Interviewer: This site mixes greasy side chains with charged ones, so a binder has to cover hydrocarbon without stranding a charge away from water. The target is a peptide ABC transporter ATP-binding protein from Eubacteriales, possibly one domain of it, and the binder is an 84-residue minibinder.

Target sequence: MSAMIKIENVSKVYGKGKKNQVQALKSIDLELEQGHNYAIIGKSGSGKSTLMNMIGLLDLPTEGKIFFKGSDISHYNAGQQAKYRNMEVVFVYQDFRLIDELTAKENILLPRLIAKKKIDMEYYHSLISMLGLEEREKHLPTELSGGQKQRVAIARALINDPDLILADEPTGNVDQETAGEIMDIFVQMHQLKKTVVIVTHDMDVAMKCENVIKLSDGMICES

Starting binder sequence: MKKAIDEFFEIFGISKESIKEIKNYLKIYGGENESDLLGYLLLFPDFNSKLIKENKEKFKKLLKKAKEEYGENEAFDFIEERIK

Co-folded model of the target and the binder:
Amino acid sequence: MSAMIKIENVSKVYGKGKKNQVQALKSIDLELEQGHNYAIIGKSGSGKSTLMNMIGLLDLPTEGKIFFKGSDISHYNAGQQAKYRNMEVVFVYQDFRLIDELTAKENILLPRLIAKKKIDMEYYHSLISMLGLEEREKHLPTELSGGQKQRVAIARALINDPDLILADEPTGNVDQETAGEIMDIFVQMHQLKKTVVIVTHDMDVAMKCENVIKLSDGMICES
Amino acid sequence: MKKAIDEFFEIFGISKESIKEIKNYLKIYGGENESDLLGYLLLFPDFNSKLIKENKEKFKKLLKKAKEEYGENEAFDFIEERIK
Repeated sequence: MSAMIKIENVSKVYGKGKKNQVQALKSIDLELEQGHNYAIIGKSGSGKSTLMNMIGLLDLPTEGKIFFKGSDISHYNAGQQAKYRNMEVVFVYQDFRLIDELTAKENILLPRLIAKKKIDMEYYHSLISMLGLEEREKHLPTELSGGQKQRVAIARALINDPDLILADEPTGNVDQETAGEIMDIFVQMHQLKKTVVIVTHDMDVAMKCENVIKLSDGMICES
Repeated sequence: MKKAIDEFFEIFGISKESIKEIKNYLKIYGGENESDLLGYLLLFPDFNSKLIKENKEKFKKLLKKAKEEYGENEAFDFIEERIK
């Protein structure tokens, strides 16, 4: 079995039975292989963020199944979903979602402390070095550039050594040069044997990925 | 009067927006216990030890209150060493 994520006939409906009901995903079938990177591209409202949320179990599908490394995760309860998000899958967001009162180091270590795992300082320092944050550990988010904030968010995402990284418009709040640098980090994650899924509307960003998946109106566009 | 966690937020001047993010973060990543939340937040002041030193008496009262509210927690012991 080679697929890390298998999405089998997944649909998602919001506000079912209401006047403003929305079918965000329409019978999605998708397989994501371990150690590869993917871009999910589409316009606002295409379902790309909804699909990412299904993969990360931030929400459950209305219909269909999601498999992680061959196991059906579609029926995970809240505790199982939280453990999955803590140790197996992590999110990186456009708006960084750093806690402004915590330093970069404190932000990075928080998921490890929540997992109640020992902090591996050698690994922490390797992440800091890889991301060019050696001089920024004691800085608050308000003292960091957008690119530095995103590097902190990436370090935070990697602290629990997850296999799957889900990034939602990860270059949307940085300039074009910095966007290229951030994307280079994500593209090179295969050297760490990570699987990366990037949700974006930007074709230039998507074209840096090995695989491009197009969504329109809640459906995968075959190409 | 006030819960220990609320006094912690006041001492560190943590914004309402950041409190929301901390709580959502703990919810998403499986942090379930206010004692764990308080412990985690108190552990982080290693990089802000000046703030703890400037508020030693408040932190001593906070730790006593937290032990009464939540019981023993290894984070509380760690912080007690720092405010001696």

How does the binder sit?

Designer: Every structure and binding effect here is computed, and none is measured. The binder's second and third helices and nearby loops meet a surface that includes the target's Ile99, Glu101, Leu110, Leu113 and Ile114.

Interviewer: Take the binder with leucine in place of Ile14 and tyrosine in place of Leu43. Is that bad news for binding?

Designer: Neither good nor bad, by prediction. Loop residue 14 rests against the target's Glu101 as either isomer, and residue 43, in the third helix, has no steady contact before or after. The starting binder remains the working design.

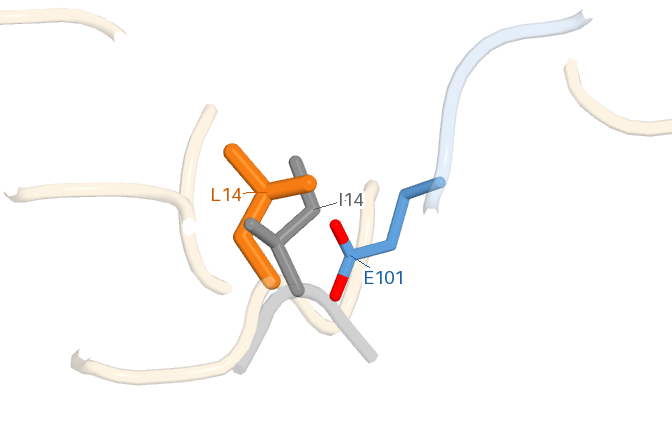
Leucine in place of Ile14 beside the target's Glu101, with the old side chain gray, the new one orange and target residues blue. Dashes in these pictures mark polar contacts in a single prediction; the text counts only contacts that most of the models share.

Interviewer: Would phenylalanine in place of Tyr29, valine in place of Tyr40 and tyrosine in place of Leu43 disrupt binding?

Designer: No, they enhance predicted binding, and this becomes the working design. In the second helix, Tyr29 lies against the target's Arg85, Asn86 and Ile114, whereas Phe29 reaches Pro111 and Arg156 and makes a backbone hydrogen bond to Asn86. Shedding the hydroxyl may ease the ring's burial. Val40, in the third helix, keeps contact with the target's Leu113 but gives up a hydrogen bond, and Tyr43 still has no steady partner. No single mutation can claim the gain.

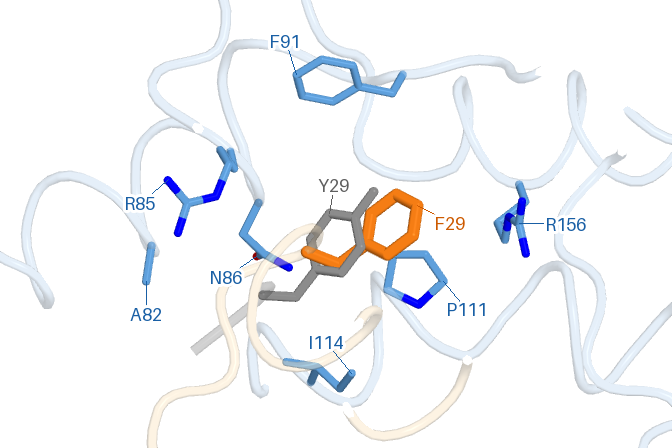
Phenylalanine in place of Tyr29, with the target's Arg85, Asn86, Pro111 and Arg156.

Interviewer: Would valine in place of Ile28 and alanine in place of Asp36 count as affinity-maturing?

Designer: No, predicted affinity erodes badly. In the working design, Ile28 in the second helix touches the target's Tyr93, and Asp36 in the third forms a salt bridge with its Lys116. Trimming one and neutralising the other could both hurt, but the variant has no reliable pose to inspect.

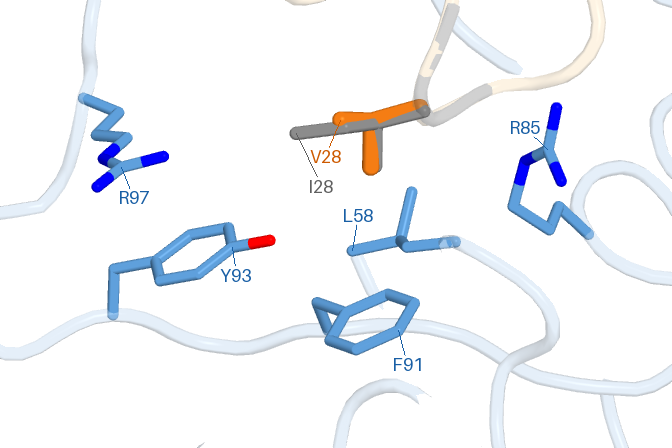
Valine in place of Ile28, with the target's Arg85, Phe91 and Tyr93.

Interviewer: Are leucine in place of Ile14 and leucine in place of Tyr25 tolerated without loss of affinity?

Designer: Yes, predicted affinity even improves greatly, and both join the working design. Leu14 still rests on the target's Glu101. In the second helix, Tyr25 contacts the target's Leu110, Pro111, Ile114 and Arg156, while Leu25 meets Arg97 and Ile99 instead. The binder's Glu21 also gains the target's Ile99, and its Leu26 gains Ile114. Perhaps removing the bulky ring lets this helix settle better, although neither mutation appears alone.

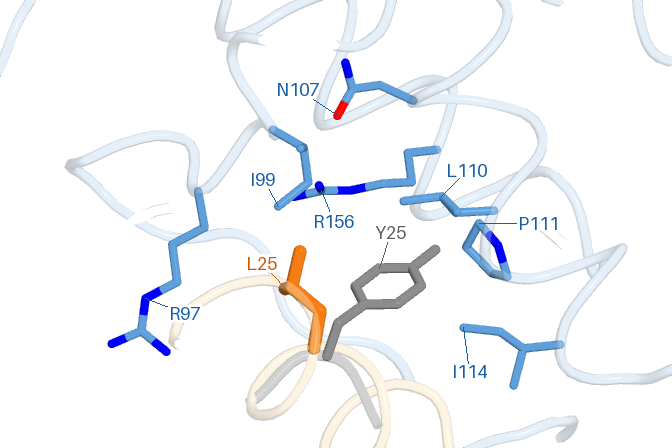
Leucine in place of Tyr25, with the target's Arg97, Ile99, Leu110 and Ile114.

Interviewer: Characterise the effect of glutamine in place of Glu32 and histidine in place of Phe44.

Designer: Unfavourable: modelled binding suffers. Both are loop positions. Residue 32 only grazes the target's Gly79 and Ala82 either way. Phe44 covers the target's Leu102, Glu106 and Leu113, while histidine hydrogen-bonds to Glu106 and lets go of both leucines. That polar bond seems a poor trade for hydrophobic contact.

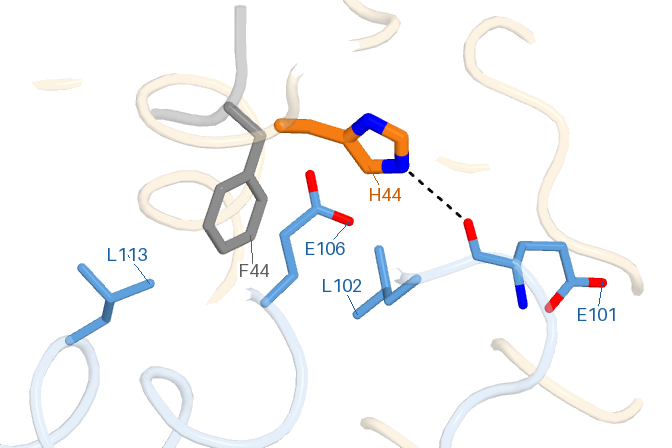
Histidine in place of Phe44, with the target's Leu102, Glu106 and Leu113.

Interviewer: Is histidine in place of Phe44, with glutamate in place of Asp46, bad news?

Designer: Yes, very bad news in the prediction. His44 keeps only a backbone hydrogen bond to the target's Glu106, and the binder's Phe47 leaves the target's Leu102. Asp46, in the fourth helix, sits near the like-charged Glu106, while Glu46 has no steady contact. Any relief from repulsion apparently fails to repay the lost packing.

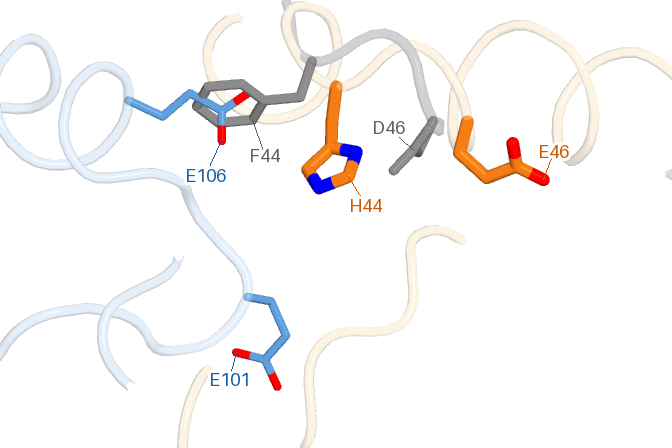
Histidine in place of Phe44 and glutamate in place of Asp46 near the target's Glu101 and Glu106, with the old binder laid onto the new pose.

Interviewer: Would leucine in place of Ile22 and valine in place of Lys27 disrupt binding?

Designer: No, computed binding is enhanced, and the working design takes both. They lie in the second helix. Leu22 keeps the target's Ile99 and adds Leu110, perhaps because it branches farther from the backbone. Val27 loses contact with the target's Leu58 but retains the backbone hydrogen bond to Arg85, and it removes a positive charge near that arginine. Either could help.

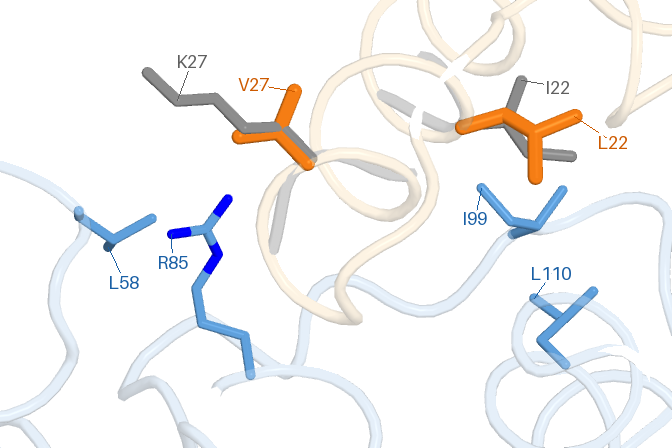
Leucine in place of Ile22 and valine in place of Lys27, with the target's Leu58, Arg85, Ile99 and Leu110.

Interviewer: Would glutamate in place of Leu22 and valine in place of Phe47 mature affinity?

Designer: No, predicted affinity falls steeply, and no dependable pose emerges. A carboxylate would be costly to bury against the target's Ile99 and Leu110, and valine may be too short to reach its Leu102 as Phe47 does from the fourth helix.

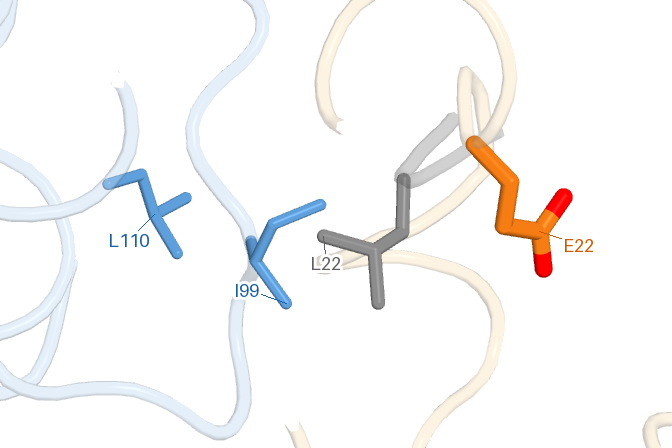
Glutamate in place of Leu22, laid onto the earlier design's pose beside the target's Ile99 and Leu110.

Interviewer: Are tryptophan in place of Ser18 and isoleucine in place of Phe47 tolerated?

Designer: No, much of the predicted affinity is lost. Like serine, Trp18 in the second helix hydrogen-bonds to the target's Glu101. But the binder's Ser15 loses its backbone bond to that glutamate, and Glu21 leaves the target's Arg97 and Ile99, which suggests crowding. Ile47 also fails to hold the target's Leu102.

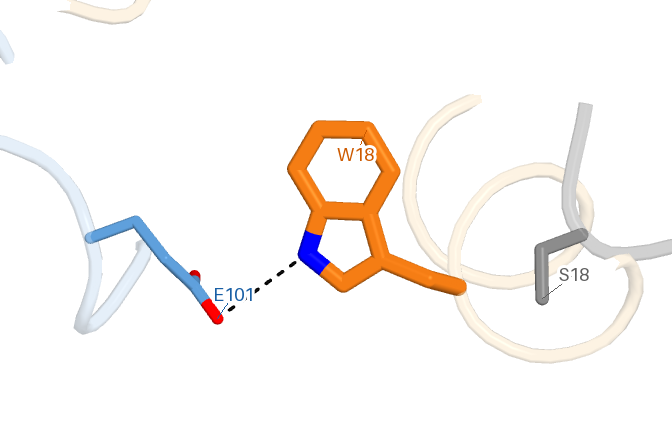
Tryptophan in place of Ser18 by the target's Glu101, with the old binder laid onto the new pose.

Interviewer: What is the effect of tyrosine in place of Ser18 and valine in place of Leu22?

Designer: Strongly unfavourable for modelled binding. Tyr18 also bonds to the target's Glu101, and the same contacts of the binder's Ser15 and Glu21 disappear. The shorter Val22 merely brushes the target's Ile99 and misses Leu110. Keeping one hydrogen bond seems little use when the neighbours lose their grip.

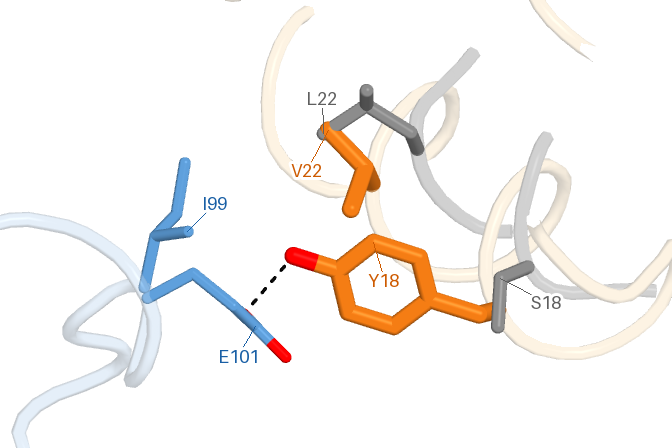
Tyrosine in place of Ser18 and valine in place of Leu22 near the target's Ile99 and Glu101, with the old binder laid onto the new pose.

Interviewer: Is glycine in place of Ser18, with leucine in place of Tyr43, bad news?

Designer: Yes, predicted binding weakens. Glycine has no hydroxyl to offer the target's Glu101 and may loosen the helix. In the working design, Tyr43 now reaches the target's Leu113 and Ile119, whereas leucine keeps only Leu113. Position 18 seems to need both small size and a hydrogen-bond donor.

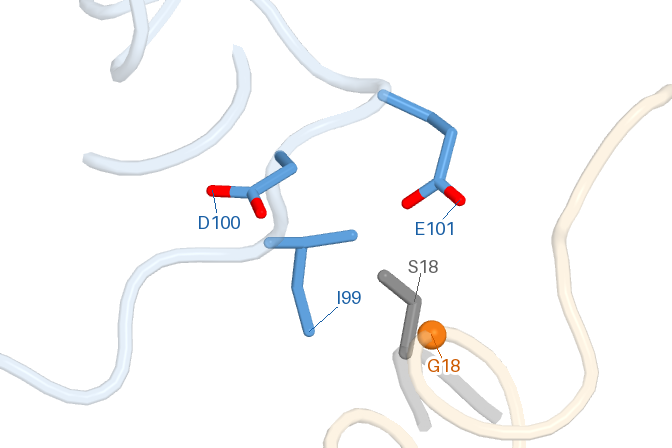
Glycine in place of Ser18, with the target's Ile99, Asp100 and Glu101.

Interviewer: Would arginine in place of Phe29 and isoleucine in place of Phe47 disrupt binding?

Designer: Yes, severely, according to the prediction. Phe29 now nestles among the target's Val90, Pro111, Ile114 and Arg156. Arginine keeps Pro111 and adds a bond to the target's Asn86 backbone, but loses the other three, probably because a charge suits this largely hydrophobic pocket poorly. Ile47 hardly reaches the target's Leu102.

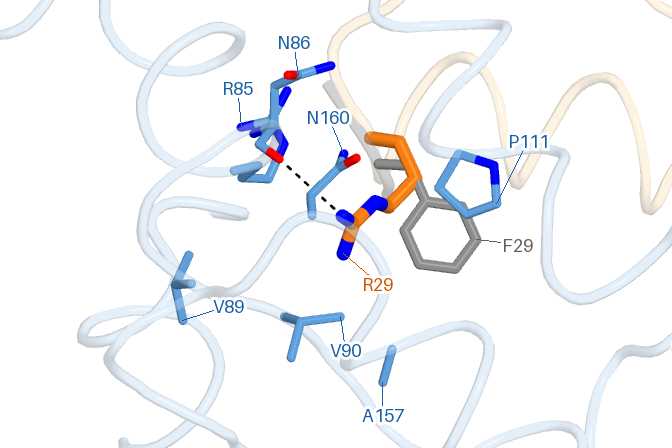
Arginine in place of Phe29, with the target's Asn86, Val90 and Pro111.

Interviewer: Would lysine in place of Gly13 and tryptophan in place of Gly31 be affinity-maturing?

Designer: No, computed affinity erodes sharply. Residue 13 only skims the target's Glu101 either way. Trp31 gains packing on the target's Ile114, but the binder's Glu21, Leu22 and Phe29 each lose a contact. Both glycines sit in loops, which may need backbone shapes that other residues adopt less readily.

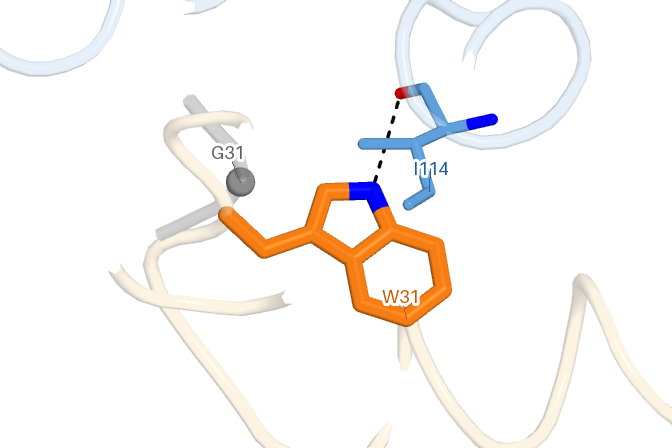
Tryptophan in place of Gly31, with the target's Ile114.

Interviewer: Are glutamine in place of Glu32, histidine in place of Phe44 and valine in place of Ile52 tolerated?

Designer: No, predicted affinity is lost. Gln32 settles against the target's Ala82, and residue 52, in the fourth helix, has no steady contact in either form. His44 loses the target's Leu113 and scarcely touches Glu106, again suggesting that histidine cannot replace the hydrophobic ring.

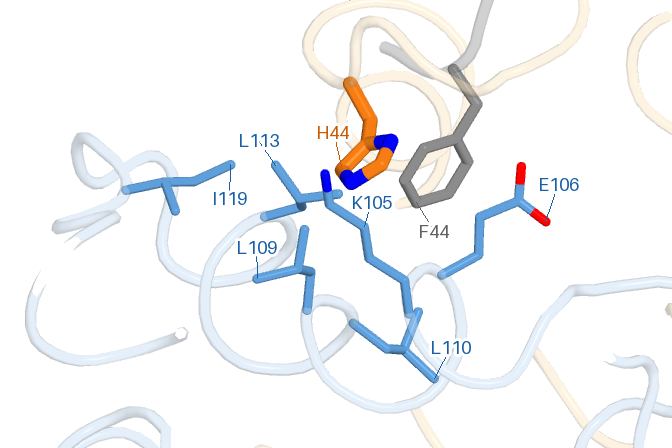
Histidine in place of Phe44, with the target's Glu106 and Leu113.

Interviewer: Characterise tyrosine in place of Leu22, tyrosine in place of Phe29 and asparagine in place of Phe44.

Designer: Unfavourable: predicted binding declines despite new hydrogen bonds. Tyr22 bonds to the target's Glu101 and Asp100 backbone, and Tyr29 to its Arg156 and Phe91 backbone. However, these three positions give up the target's Leu110, Ile114 and Leu113 respectively, and the binder's Ser15 and Ser18 lose their bonds to Glu101. The new bonds may simply replace ones made with water.

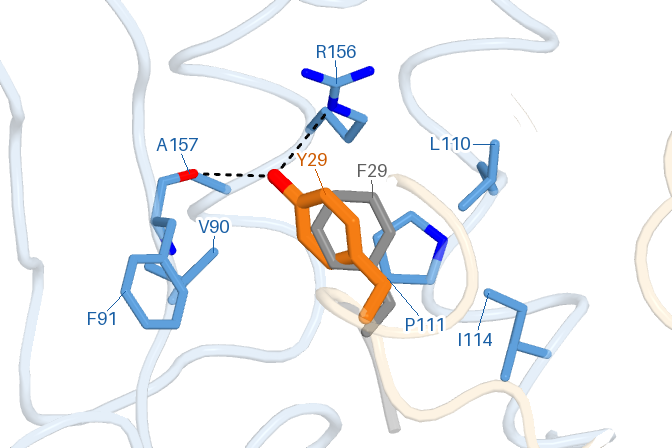
Tyrosine in place of Phe29, with the target's Val90, Phe91, Pro111 and Arg156.

Interviewer: Is lysine in place of Leu25, with threonine in place of Ile28, bad news?

Designer: Yes, modelled binding is far weaker. Lys25 trades packing on the target's Ile99 for a bond to its Leu98 backbone. Ile28 lies against the target's Phe91 and Tyr93, while threonine exchanges Phe91 for Leu58. Both binder serines again release the target's Glu101. This face of the helix appears to prefer hydrocarbon.

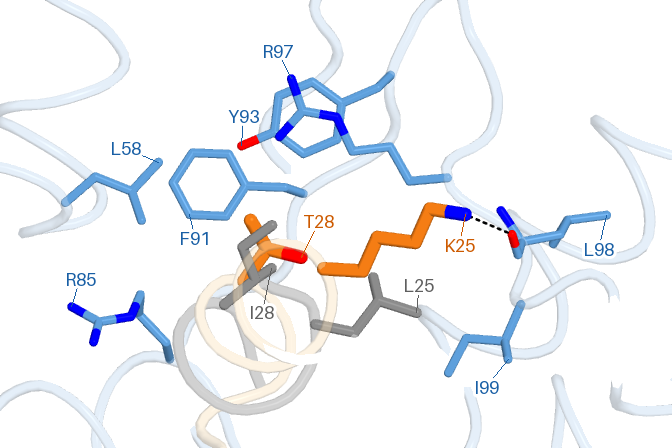
Threonine in place of Ile28 and lysine in place of Leu25, with the target's Phe91, Tyr93, Leu98 and Ile99.

Interviewer: Would alanine in place of Glu21, leucine in place of Phe29 and tryptophan in place of Tyr43 disrupt binding?

Designer: Yes, predicted binding is heavily disrupted. Glu21, in the second helix, lies along the target's Arg97 and Ile99, which alanine is too short to cover. Leu29 keeps most of the pocket but swaps the target's Val90 for Leu110, and Trp43 misses its Ile119. These modest losses do not clearly explain so large a drop.

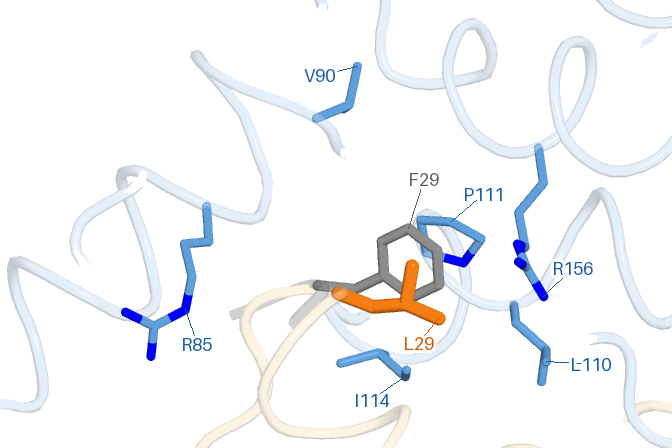
Leucine in place of Phe29, with the target's Val90, Leu110, Pro111 and Ile114.

Interviewer: Would histidine in place of Ile28, leucine in place of Val40 and methionine in place of Leu41 mature affinity?

Designer: No, expected affinity erodes. His28 hydrogen-bonds to the target's Tyr93 but leaves Phe91. In the third helix, Leu40 exchanges the target's Ile114 for Leu110, and Met41 loses its Leu102. Shape may matter even among hydrophobic residues.

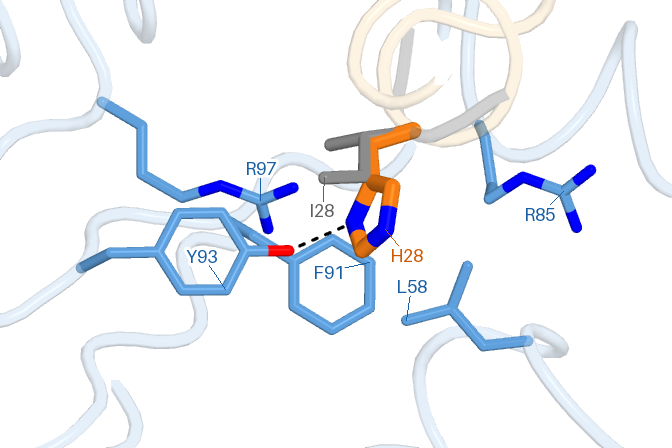
Histidine in place of Ile28, with the target's Leu58, Phe91 and Tyr93.

Interviewer: Which design comes out best overall?

Designer: The working design, carrying Leu14, Leu22, Leu25, Val27, Phe29, Val40 and Tyr43. It is predicted to bind far better than the start, with a confidently modelled interface.

Its sequence is: MKKAIDEFFEIFGLSKESIKELKNLLVIFGGENESDLLGVLLYFPDFNSKLIKENKEKFKKLLKKAKEEYGENEAFDFIEERIK

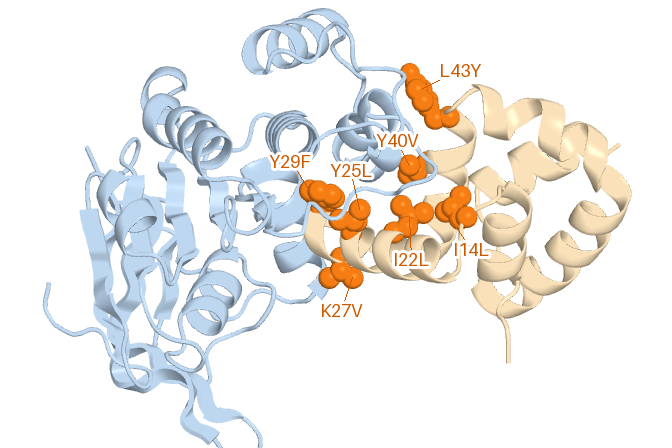
The whole final complex, with the target pale blue, the binder pale orange and side chains that differ from the start as orange spheres.

Interviewer: What does this target want from a binder?

Designer: The predictions favour a well-fitted hydrophobic face, though mutations come in groups, so each preference is an inference. The binder's Leu22 and Leu25 cover the target's Ile99, Ile28 meets its Phe91 and Tyr93, and Phe29 fills the pocket around its Pro111. The target's Leu113 takes the binder's Val40, Tyr43 and Phe44, while its Leu102 takes Leu41 and Phe47.

Around that face, the predictions favour a small donor, the binder's Ser18, with the Ser15 backbone at the target's Glu101. They also favour keeping the binder's Glu21 along the target's Arg97 and Asp36 paired with its Lys116. They disfavour charged or polar replacements on the hydrophobic face, aliphatic substitutes for Phe47, bulk at position 18 or the loop glycines, and hydrogen bonds bought at the cost of packing.